Side-chain replacements in a minibinder for an OmpH family protein

The target is a bacterial OmpH family outer membrane protein.

Target sequence: MKRVKYIATALLFLALQGAAHAQQLKIGLVDFQKALNDVEEGKRAKASLKAQFDQKQNALTAKQNQLKSLKDQLETQRAALSGDAMKQKEAEYRDKFLDLQKTLGQFRNEISTKESEMTQSIIVRLRKTVQSVGQRENYNLIFETSQDAVLYAPGATDLTAQVVQAFNSGK

Starting binder sequence: SDEIEELIEVLKEAIKKLRKAKKDFFSKIKIVSAIAEISDDLKKELSKVSGLSKSEAEDFYLYAVLELLKVLQ

In silico complex, binder last:
């Protein structure tokens, strides 16, 4: 009788320790898309990219206007120009249009590359910041949520604002 | 011809969709890439239209690219 009581008491104690340990699982969530937009470096990167975009768009618009002007000259001067002078002016128009196409291609490539470089740089540092927050706050797991990968997590803590604050402070 | 009229309608629909998509700065970046891609595709499609002179194909291509670029303005 007494040996059975001691065995039952020991098993209950072990079960209680296991239950207490399981209750300490700590799960976090971070929205990288929101964090990217909210960090100060992300805001500065967006502003820099917009300035470059606007500069390139203005250059492209200037070339469009030059091309429109050259087309108007061709139409106005057709009767007054010799066949050879007209062919030369038509070649100039075609060359200006090829330059416009080249400029559009360069615009696409340069702005897309710059956006990718800026985004990738910030994401790498966001991942490091998340790891630092997770270690400091004793999280077991932290999930990224911007792609709808987490559909239900009522017990998880949204760390996005805390990660943004840590990122901005360099911690 | 019917092929050119179809290309005109495709171009008009593309411009309409691009204008609806132009909502913020990041959509403008995607629109630049779309214009460049549509321009390249149009060049290929015009080379396939039988009975179209090189001059006529170039004139339509120039018109279409200039109309697409107005979306950015």
């Amino acid at each position: 009788m007494k040996r059975v009581k001691y065995i039952a008491t020991a098993l209950l104690f072990l079960a209680l320790q296991g239950a207490a340990h399981a209750q300490q699982l700590k799960i976090g969530l971070v929205d990288f898309q929101k964090a990217l937009n909210d960090v100060e470096e992300g805001k500065r990167a967006k502003a820099s990219l917009k300035a470059q975009f606007d500069q390139k768009q203005n250059a492209l618009t200037a070339k469009q206007n030059q091309l429109k002007s050259l087309k108007d000259q061709l139409e106005t001067q057709r009767a007054a120009l010799s066949g050879d002078a007209m062919k030369q002016k038509e070649a100039e128009y075609r060359d200006k249009f090829l330059d416009l196409q080249k400029t559009l291609g360069q615009f696409r490539n340069e702005i897309s590359t710059k956006e990718s470089e800026m985004t990738q740089s910030i994401i790498v540092r966001l991942r490091k910041t998340v790891q630092s927050v997770g270690q400091r706050e004793n999280y077991n797991l932290i999930f990224e949520t911007s792609q709808d990968a987490v559909l239900y997590a009522p017990g998880a803590t949204d760390l996005t604002a805390q990660v943004v604050q840590a990122f901005n402070s360099g911690k | 011809s019917d092929e050119i009229e179809e290309l005109i309608e495709v171009l008009k629909e593309a411009i309409k969709k691009l204008r609806k998509a132009k909502k913020d700065f990041f959509s403008k970046i995607k629109i630049v890439s779309a214009i460049a891609e549509i321009s390249d595709d149009l060049k290929k499609e015009l080379s396939k239209v039988s009975g179209l002179s090189k001059s006529e194909a170039e004139d339509f291509y120039l018109y279409a690219v200039l109309e697409l670029l107005k979306v950015l303005q």

Every structure described here, and every gain, loss or lack of change in binding, is computed rather than measured.

The first variant makes the replacements Val32→Ile/Glu37→Lys in helix 2 of the starting binder, our initial template. Val32 rests against the target's Phe53, Phe107 and Arg108, while Glu37 only grazes Arg108. After these replacements, the binder is predicted to show a large loss in affinity. No reliable bound arrangement emerges. Isoleucine may crowd a snug site, or lysine may repel Arg108, but the two effects cannot be separated.

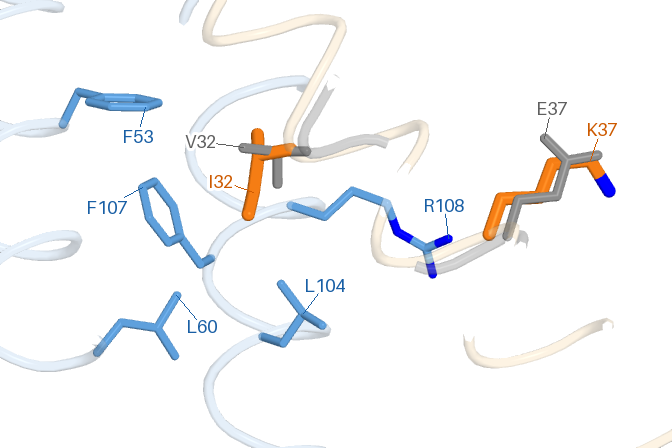
Val32→Ile/Glu37→Lys near target Phe53, Phe107 and Arg108, with old side chains gray, new ones orange and target residues blue. In every panel, a dashed line is a polar contact in that particular model; the text counts only contacts that most of the models share.

Leu62→Lys/Leu66→Tyr/Leu69→Asp alters helix 3, where Leu62 meets target Tyr93 and Phe97, Leu66 meets Gln64, and Leu69 meets Gln64 and Leu104. The combination makes predicted binding much weaker and is dropped. The binder cannot be placed with confidence. One plausible cost is stripping water from a charged aspartate to set it beside the target's nonpolar Leu104.

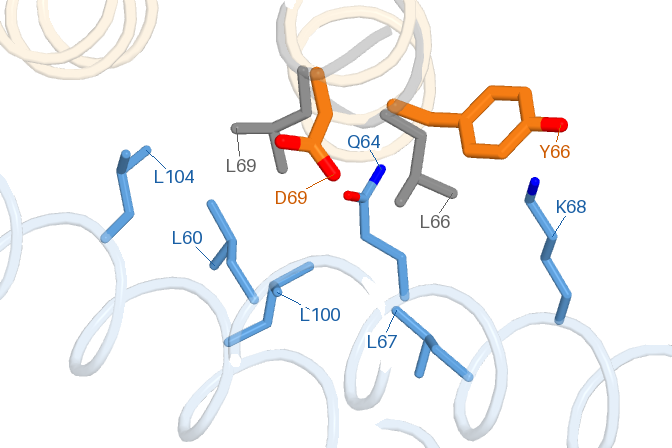
Leu69→Asp/Leu66→Tyr laid onto the template's pose, near target Leu60, Gln64, Lys68 and Leu104.

Val32→Trp/Leu62→Trp/Leu66→Tyr puts aromatic rings in both contacting helices. Val32 lies against target Phe53, Phe107 and Arg108, Leu62 against Tyr93 and Phe97, and Leu66 against Gln64. This set greatly weakens modelled binding, so the template stands. With no dependable complex to inspect, we can only suspect that the rings need more room than these sites offer.

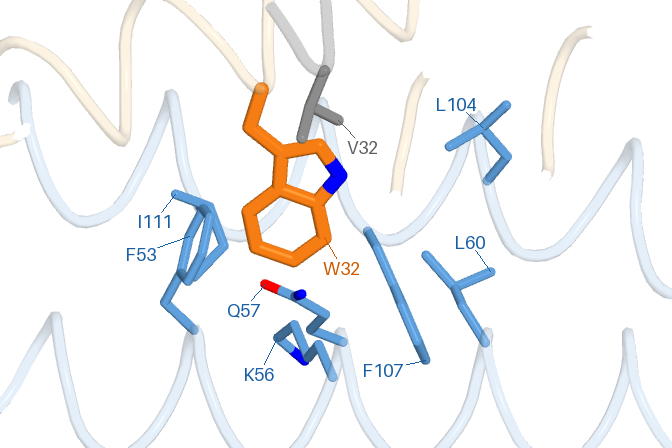
Val32→Trp among target Phe53, Leu104, Phe107 and Ile111.

Leu62→Gln/Gln73→Lys replaces the leucine beside target Tyr93 and Phe97, along with the binder's terminal residue, which brushes Gln57 and Gln64. With both replacements, the binder is expected to bind better, and this variant becomes the template. Gln62 still leans on Phe97, while Lys73 lightly touches target Gln57, Thr61, Gln64 and Asn65. Glutamine may suit a partly exposed site, offering its methylene groups to a ring and its amide to water, though the contacts do not clearly explain the gain.

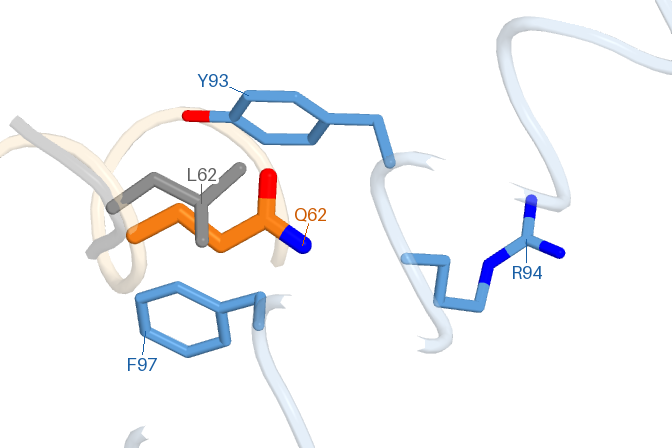
Leu62→Gln beside target Tyr93, Arg94 and Phe97.

In Asp2→Lys/Tyr61→Lys/Lys70→Asp, the old Asp2 in helix 1 has no lasting target contact. In helix 3, Tyr61 rests on target Phe97 and Gln101 and hydrogen-bonds to the latter, while Lys70 skims Gln64. The binder shows a computed gain in affinity over the template, and all three replacements are carried forward.

Asp70 now hydrogen-bonds to Gln64 and forms a salt bridge with target Lys68, whereas Lys61 hardly reaches the tyrosine's partners. Binder Ser39 gains hydrogen bonds to Gln101 and binder Leu66 a backbone hydrogen bond to Gln64, although Leu69 loses its packing against Gln64. The charge reversal at position 70 probably complements Lys68, and removing the tyrosine may free Gln101 for Ser39, but no single replacement can be credited.

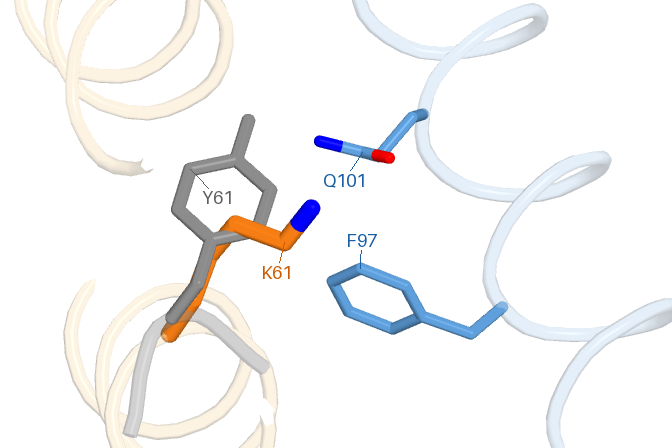
Tyr61→Lys beside target Phe97 and Gln101.

Next comes Phe25→Tyr/Gln62→Phe/Leu72→Phe. In the new template, Phe25 of helix 2 nestles among target Lys46, Leu49, Lys50 and Phe53, Gln62 contacts both Tyr93 and Phe97, and Leu72 makes a backbone hydrogen bond to Gln57. These replacements make predicted binding far weaker and are discarded. No trustworthy pose results. Burying a hydroxyl at position 25 could be costly, as could fitting either new phenylalanine.

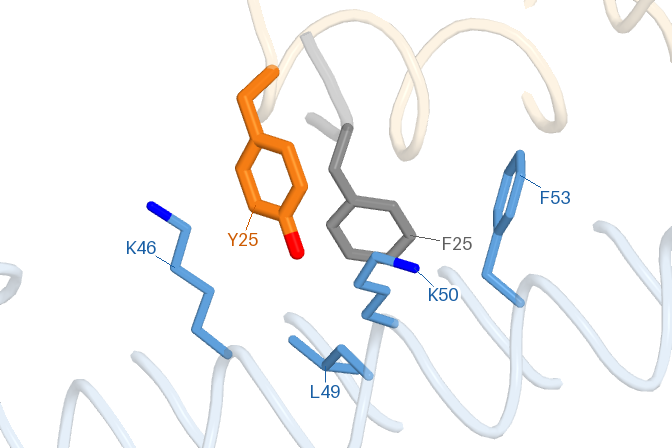
Phe25→Tyr among target Lys46, Leu49, Lys50 and Phe53.

Gln62→Asp/Leu66→Ile/Leu69→Phe reworks helix 3. Gln62 lies on target Tyr93 and Phe97, Leu66 on Gln64, Leu67 and Lys68, and Leu69 on Leu60, Leu100 and Leu104. The trio sharply weakens computed binding and is not kept. Yet Asp62 retains its neighbors, both it and binder Glu58 form salt bridges with target Arg94, and Phe69 adds Gln64 to its contacts. Ile66 does lose Leu67. The contacts hardly explain so large a drop, though the branching of isoleucine near the backbone or the bulk of phenylalanine may fit poorly.

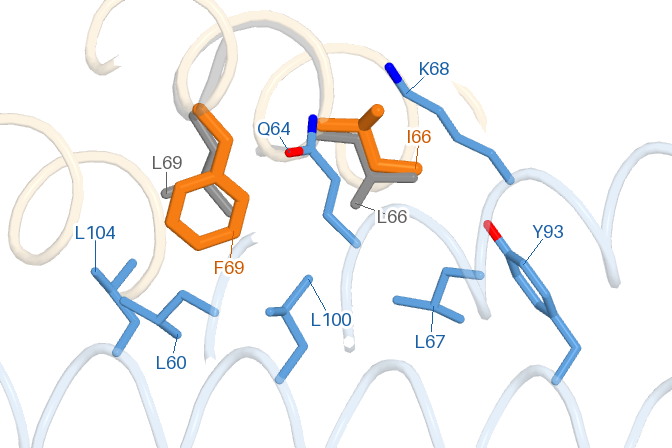
Leu69→Phe/Leu66→Ile near target Leu60, Gln64, Leu67, Leu100 and Leu104.

Ala36→Val/Lys44→Glu/Ser55→Lys changes a helix 2 alanine that sits against target Leu104 and Arg108, plus two residues without stable target partners. If these replacements are made, the binder is predicted to bind about equally well, and the template is retained. Val36 keeps the same neighbors, and the new charges stay clear of the target. Binder Ser39 loses its backbone hydrogen bond to Gln101, and Leu69 slips off Leu60, perhaps offsetting any benefit of the larger side chain.

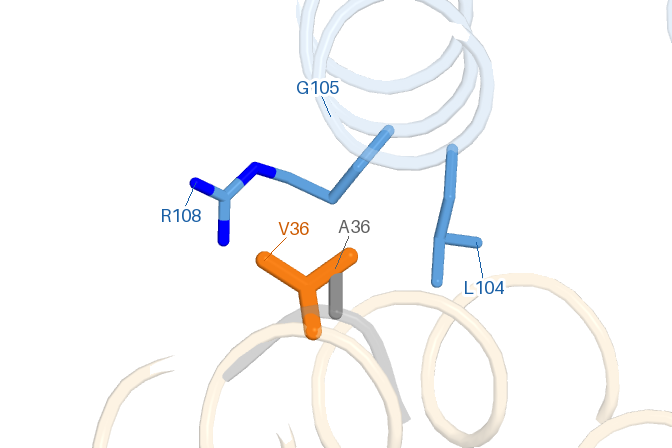
Ala36→Val beside target Leu104, Gly105 and Arg108.

Ile35→Phe/Lys61→Arg involves two marginal contacts, Ile35 with target Leu104 and Lys61 with Phe97 and Gln101. The binder shows a large predicted loss in affinity relative to the template, which stays. Phe35 still only grazes Leu104. Arg61 hydrogen-bonds to Gln101, but Ser39 loses its backbone bond there, and binder Phe25 and Gln62 lose Lys46 and Tyr93, respectively. Such scattered losses suggest that the binder shifts, though they do not fully explain the drop.

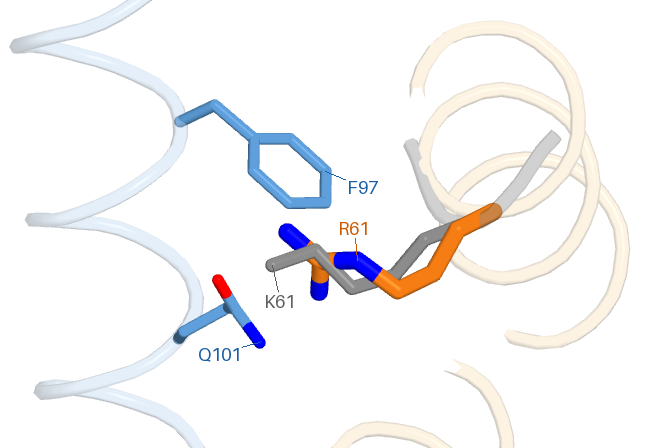
Lys61→Arg beside target Phe97 and Gln101.

Glu13→Lys/Leu69→Ile pairs a helix 1 position outside the interface with the leucine that meets target Leu60, Leu100 and Leu104. The pair makes modelled binding essentially no different and is not adopted. Ile69 trades Leu104 for Gln64, while binder Ile35 settles onto Leu104 and Lys73 hydrogen-bonds to Gln64. A nonpolar side chain of the same size seems adequate at position 69.

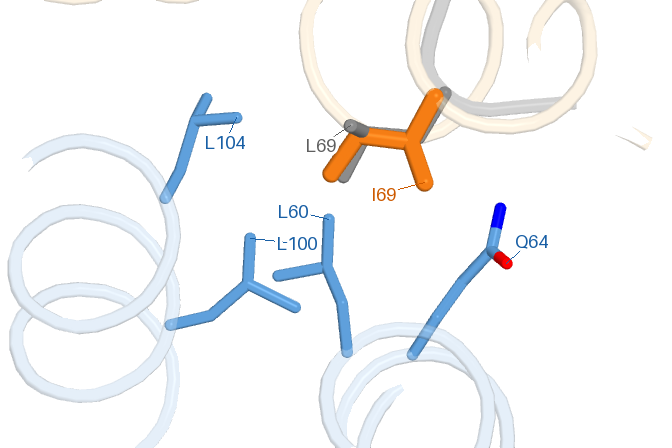
Leu69→Ile among target Leu60, Gln64, Leu100 and Leu104.

Ala36→Val/Ala57→Lys again replaces the alanine against target Leu104 and Arg108, now with a helix 3 alanine that has no regular target contact. This has little effect on predicted binding, leaving the template in place. Val36 keeps both partners and Lys57 finds none. Binder Phe25 loses Lys46, and Ser39 its backbone bond to Gln101, so neither contact appears essential.

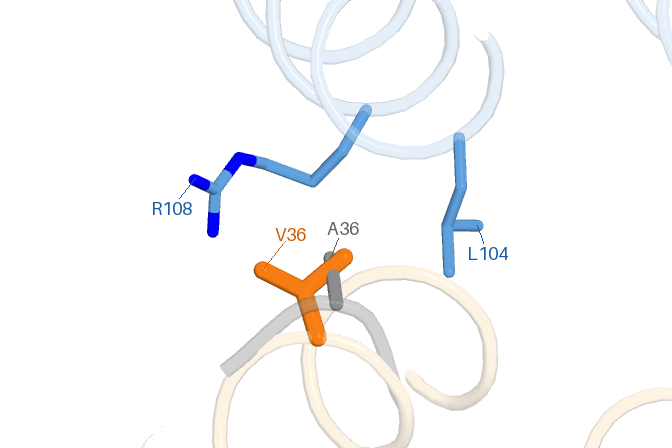
Ala36→Val next to target Leu104 and Arg108.

In Ala36→Val/Leu68→Met/Leu69→Ile, Ala36 starts against target Leu104 and Arg108, Leu69 lies on the target's leucine cluster, and Leu68 has no steady partner. The resulting binder is expected to bind about as well as the template, which is kept. Val36 holds its contacts, Met68 makes none that last, and Ile69 again swaps Leu104 for Gln64. The Ser39 backbone bond disappears, and target Lys68 parts from both binder Leu66 and the like-charged Lys73. Lost contacts and eased repulsion may roughly cancel.

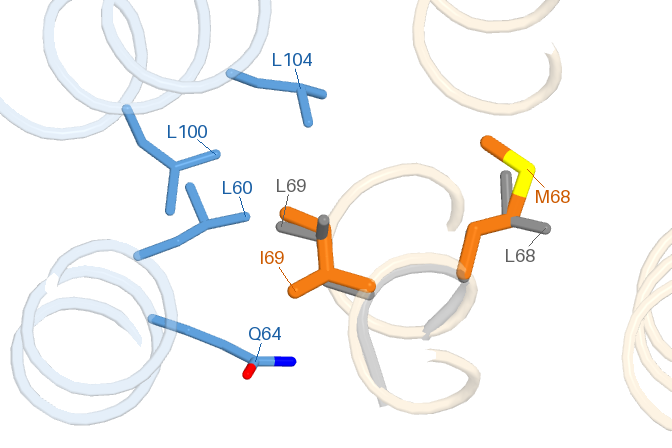
Leu69→Ile/Leu68→Met with target Leu60, Gln64, Leu100 and Leu104.

Glu67→Lys/Leu72→Met acts toward the end of helix 3, where Glu67 brushes target Lys68 and Leu72 has its backbone bond to Gln57. The binder shows approximate parity in computed affinity, so neither replacement is carried forward. Met72 keeps that bond and reaches target Phe53, while Lys67 has no stable contact. Meanwhile binder Leu66 loses Leu67 and Lys68, and Leu69 loses Leu60, so packing may simply be redistributed.

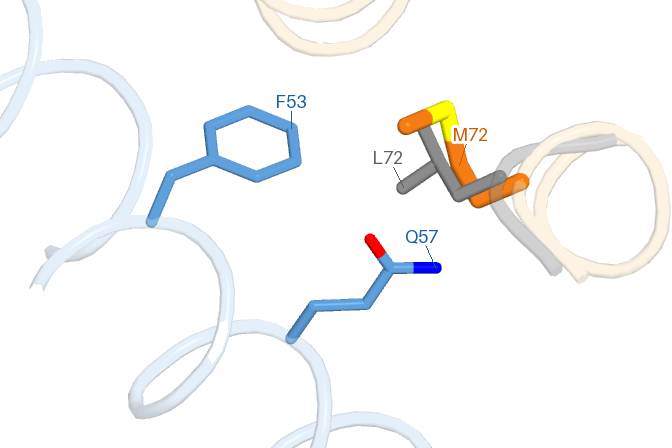
Leu72→Met beside target Phe53 and Gln57.

Val32→Thr/Gln62→Asn/Asp70→Ala replaces the valine against target Phe53, Phe107 and Arg108, the glutamine on Tyr93 and Phe97, and the aspartate bonded to Gln64 and Lys68. Together they make predicted binding much weaker, and the variant is set aside without a credible bound structure. Threonine brings a hydroxyl to a largely nonpolar site, asparagine has a shorter reach, and alanine cannot form a salt bridge. Any of these could contribute.

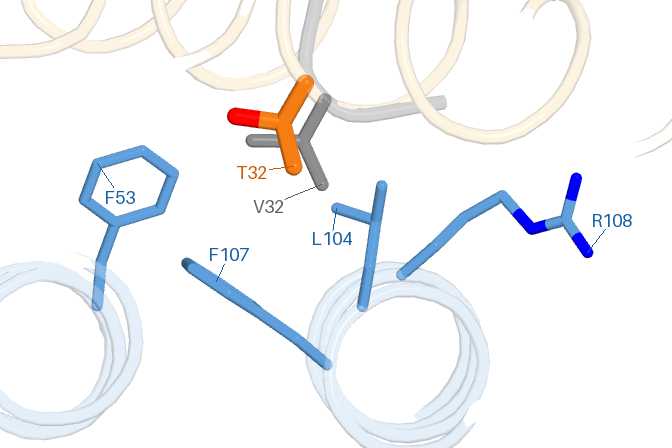
Val32→Thr among target Phe53, Leu104, Phe107 and Arg108.

Glu37→Asp/Asp40→Asn/Leu69→Ile changes two helix 2 acids that lack persistent target contacts, and the leucine on target Leu60, Leu100 and Leu104. The set has no appreciable effect on modelled binding and is not adopted. Asp37 forms a salt bridge with target Arg108, which Asn40 just reaches. Ile69 exchanges Leu104 for Gln64, binder Ile35 picks up Leu104, and Phe25 loses Lys46. The new bridge may earn little because water competes for exposed charges.

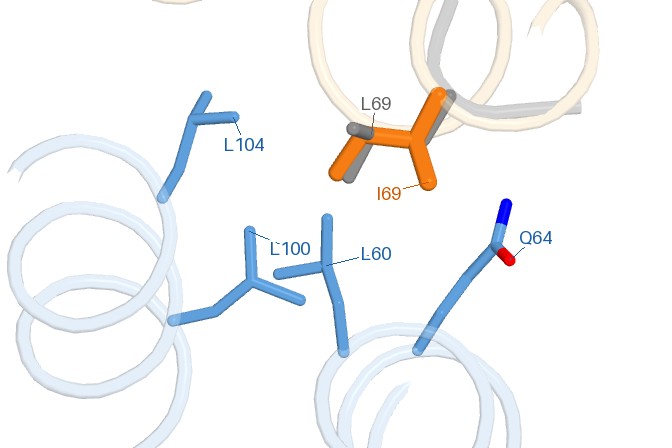
Leu69→Ile with target Leu60, Gln64, Leu100 and Leu104.

The best design overall carries Asp2→Lys/Tyr61→Lys/Leu62→Gln/Lys70→Asp/Gln73→Lys. It is predicted to bind far better than the starting binder, with a confidently modelled interface.

Final sequence: SKEIEELIEVLKEAIKKLRKAKKDFFSKIKIVSAIAEISDDLKKELSKVSGLSKSEAEDFKQYAVLELLDVLK

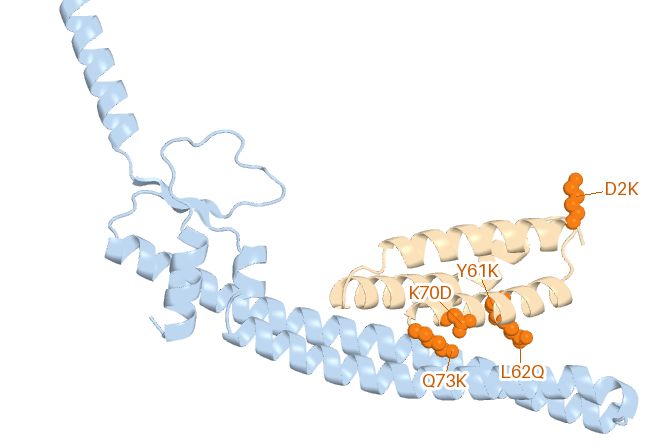
The whole final complex, with the target pale blue, the binder pale orange and side chains that differ from the start as orange spheres.

The predictions favor a binder that lays two helices against this target. On helix 2, nonpolar Phe25, Ile29 and Val32 cover the target patch formed by Leu49, Phe53, Phe107 and Ile111. Alanine or valine serves at position 36, while Ser33 and Ser39 hydrogen-bond to target Arg108 and Gln101. On helix 3, the favored combination has lysine at 61, glutamine at 62 against target Tyr93 and Phe97, leucine at 66, leucine or isoleucine at 69 against the leucine cluster, and aspartate at 70 facing Gln64 and Lys68.

The predictions disfavor variants with a larger or more polar residue at 32, an aromatic or charged one at 62, tyrosine or isoleucine at 66, or aspartate or phenylalanine at 69, although each of these comes with other replacements that may share the blame. Extra salt bridges and charge changes away from the interface bring no dependable predicted gain. What fares best is closely fitted nonpolar packing with complementary polar groups along its edge.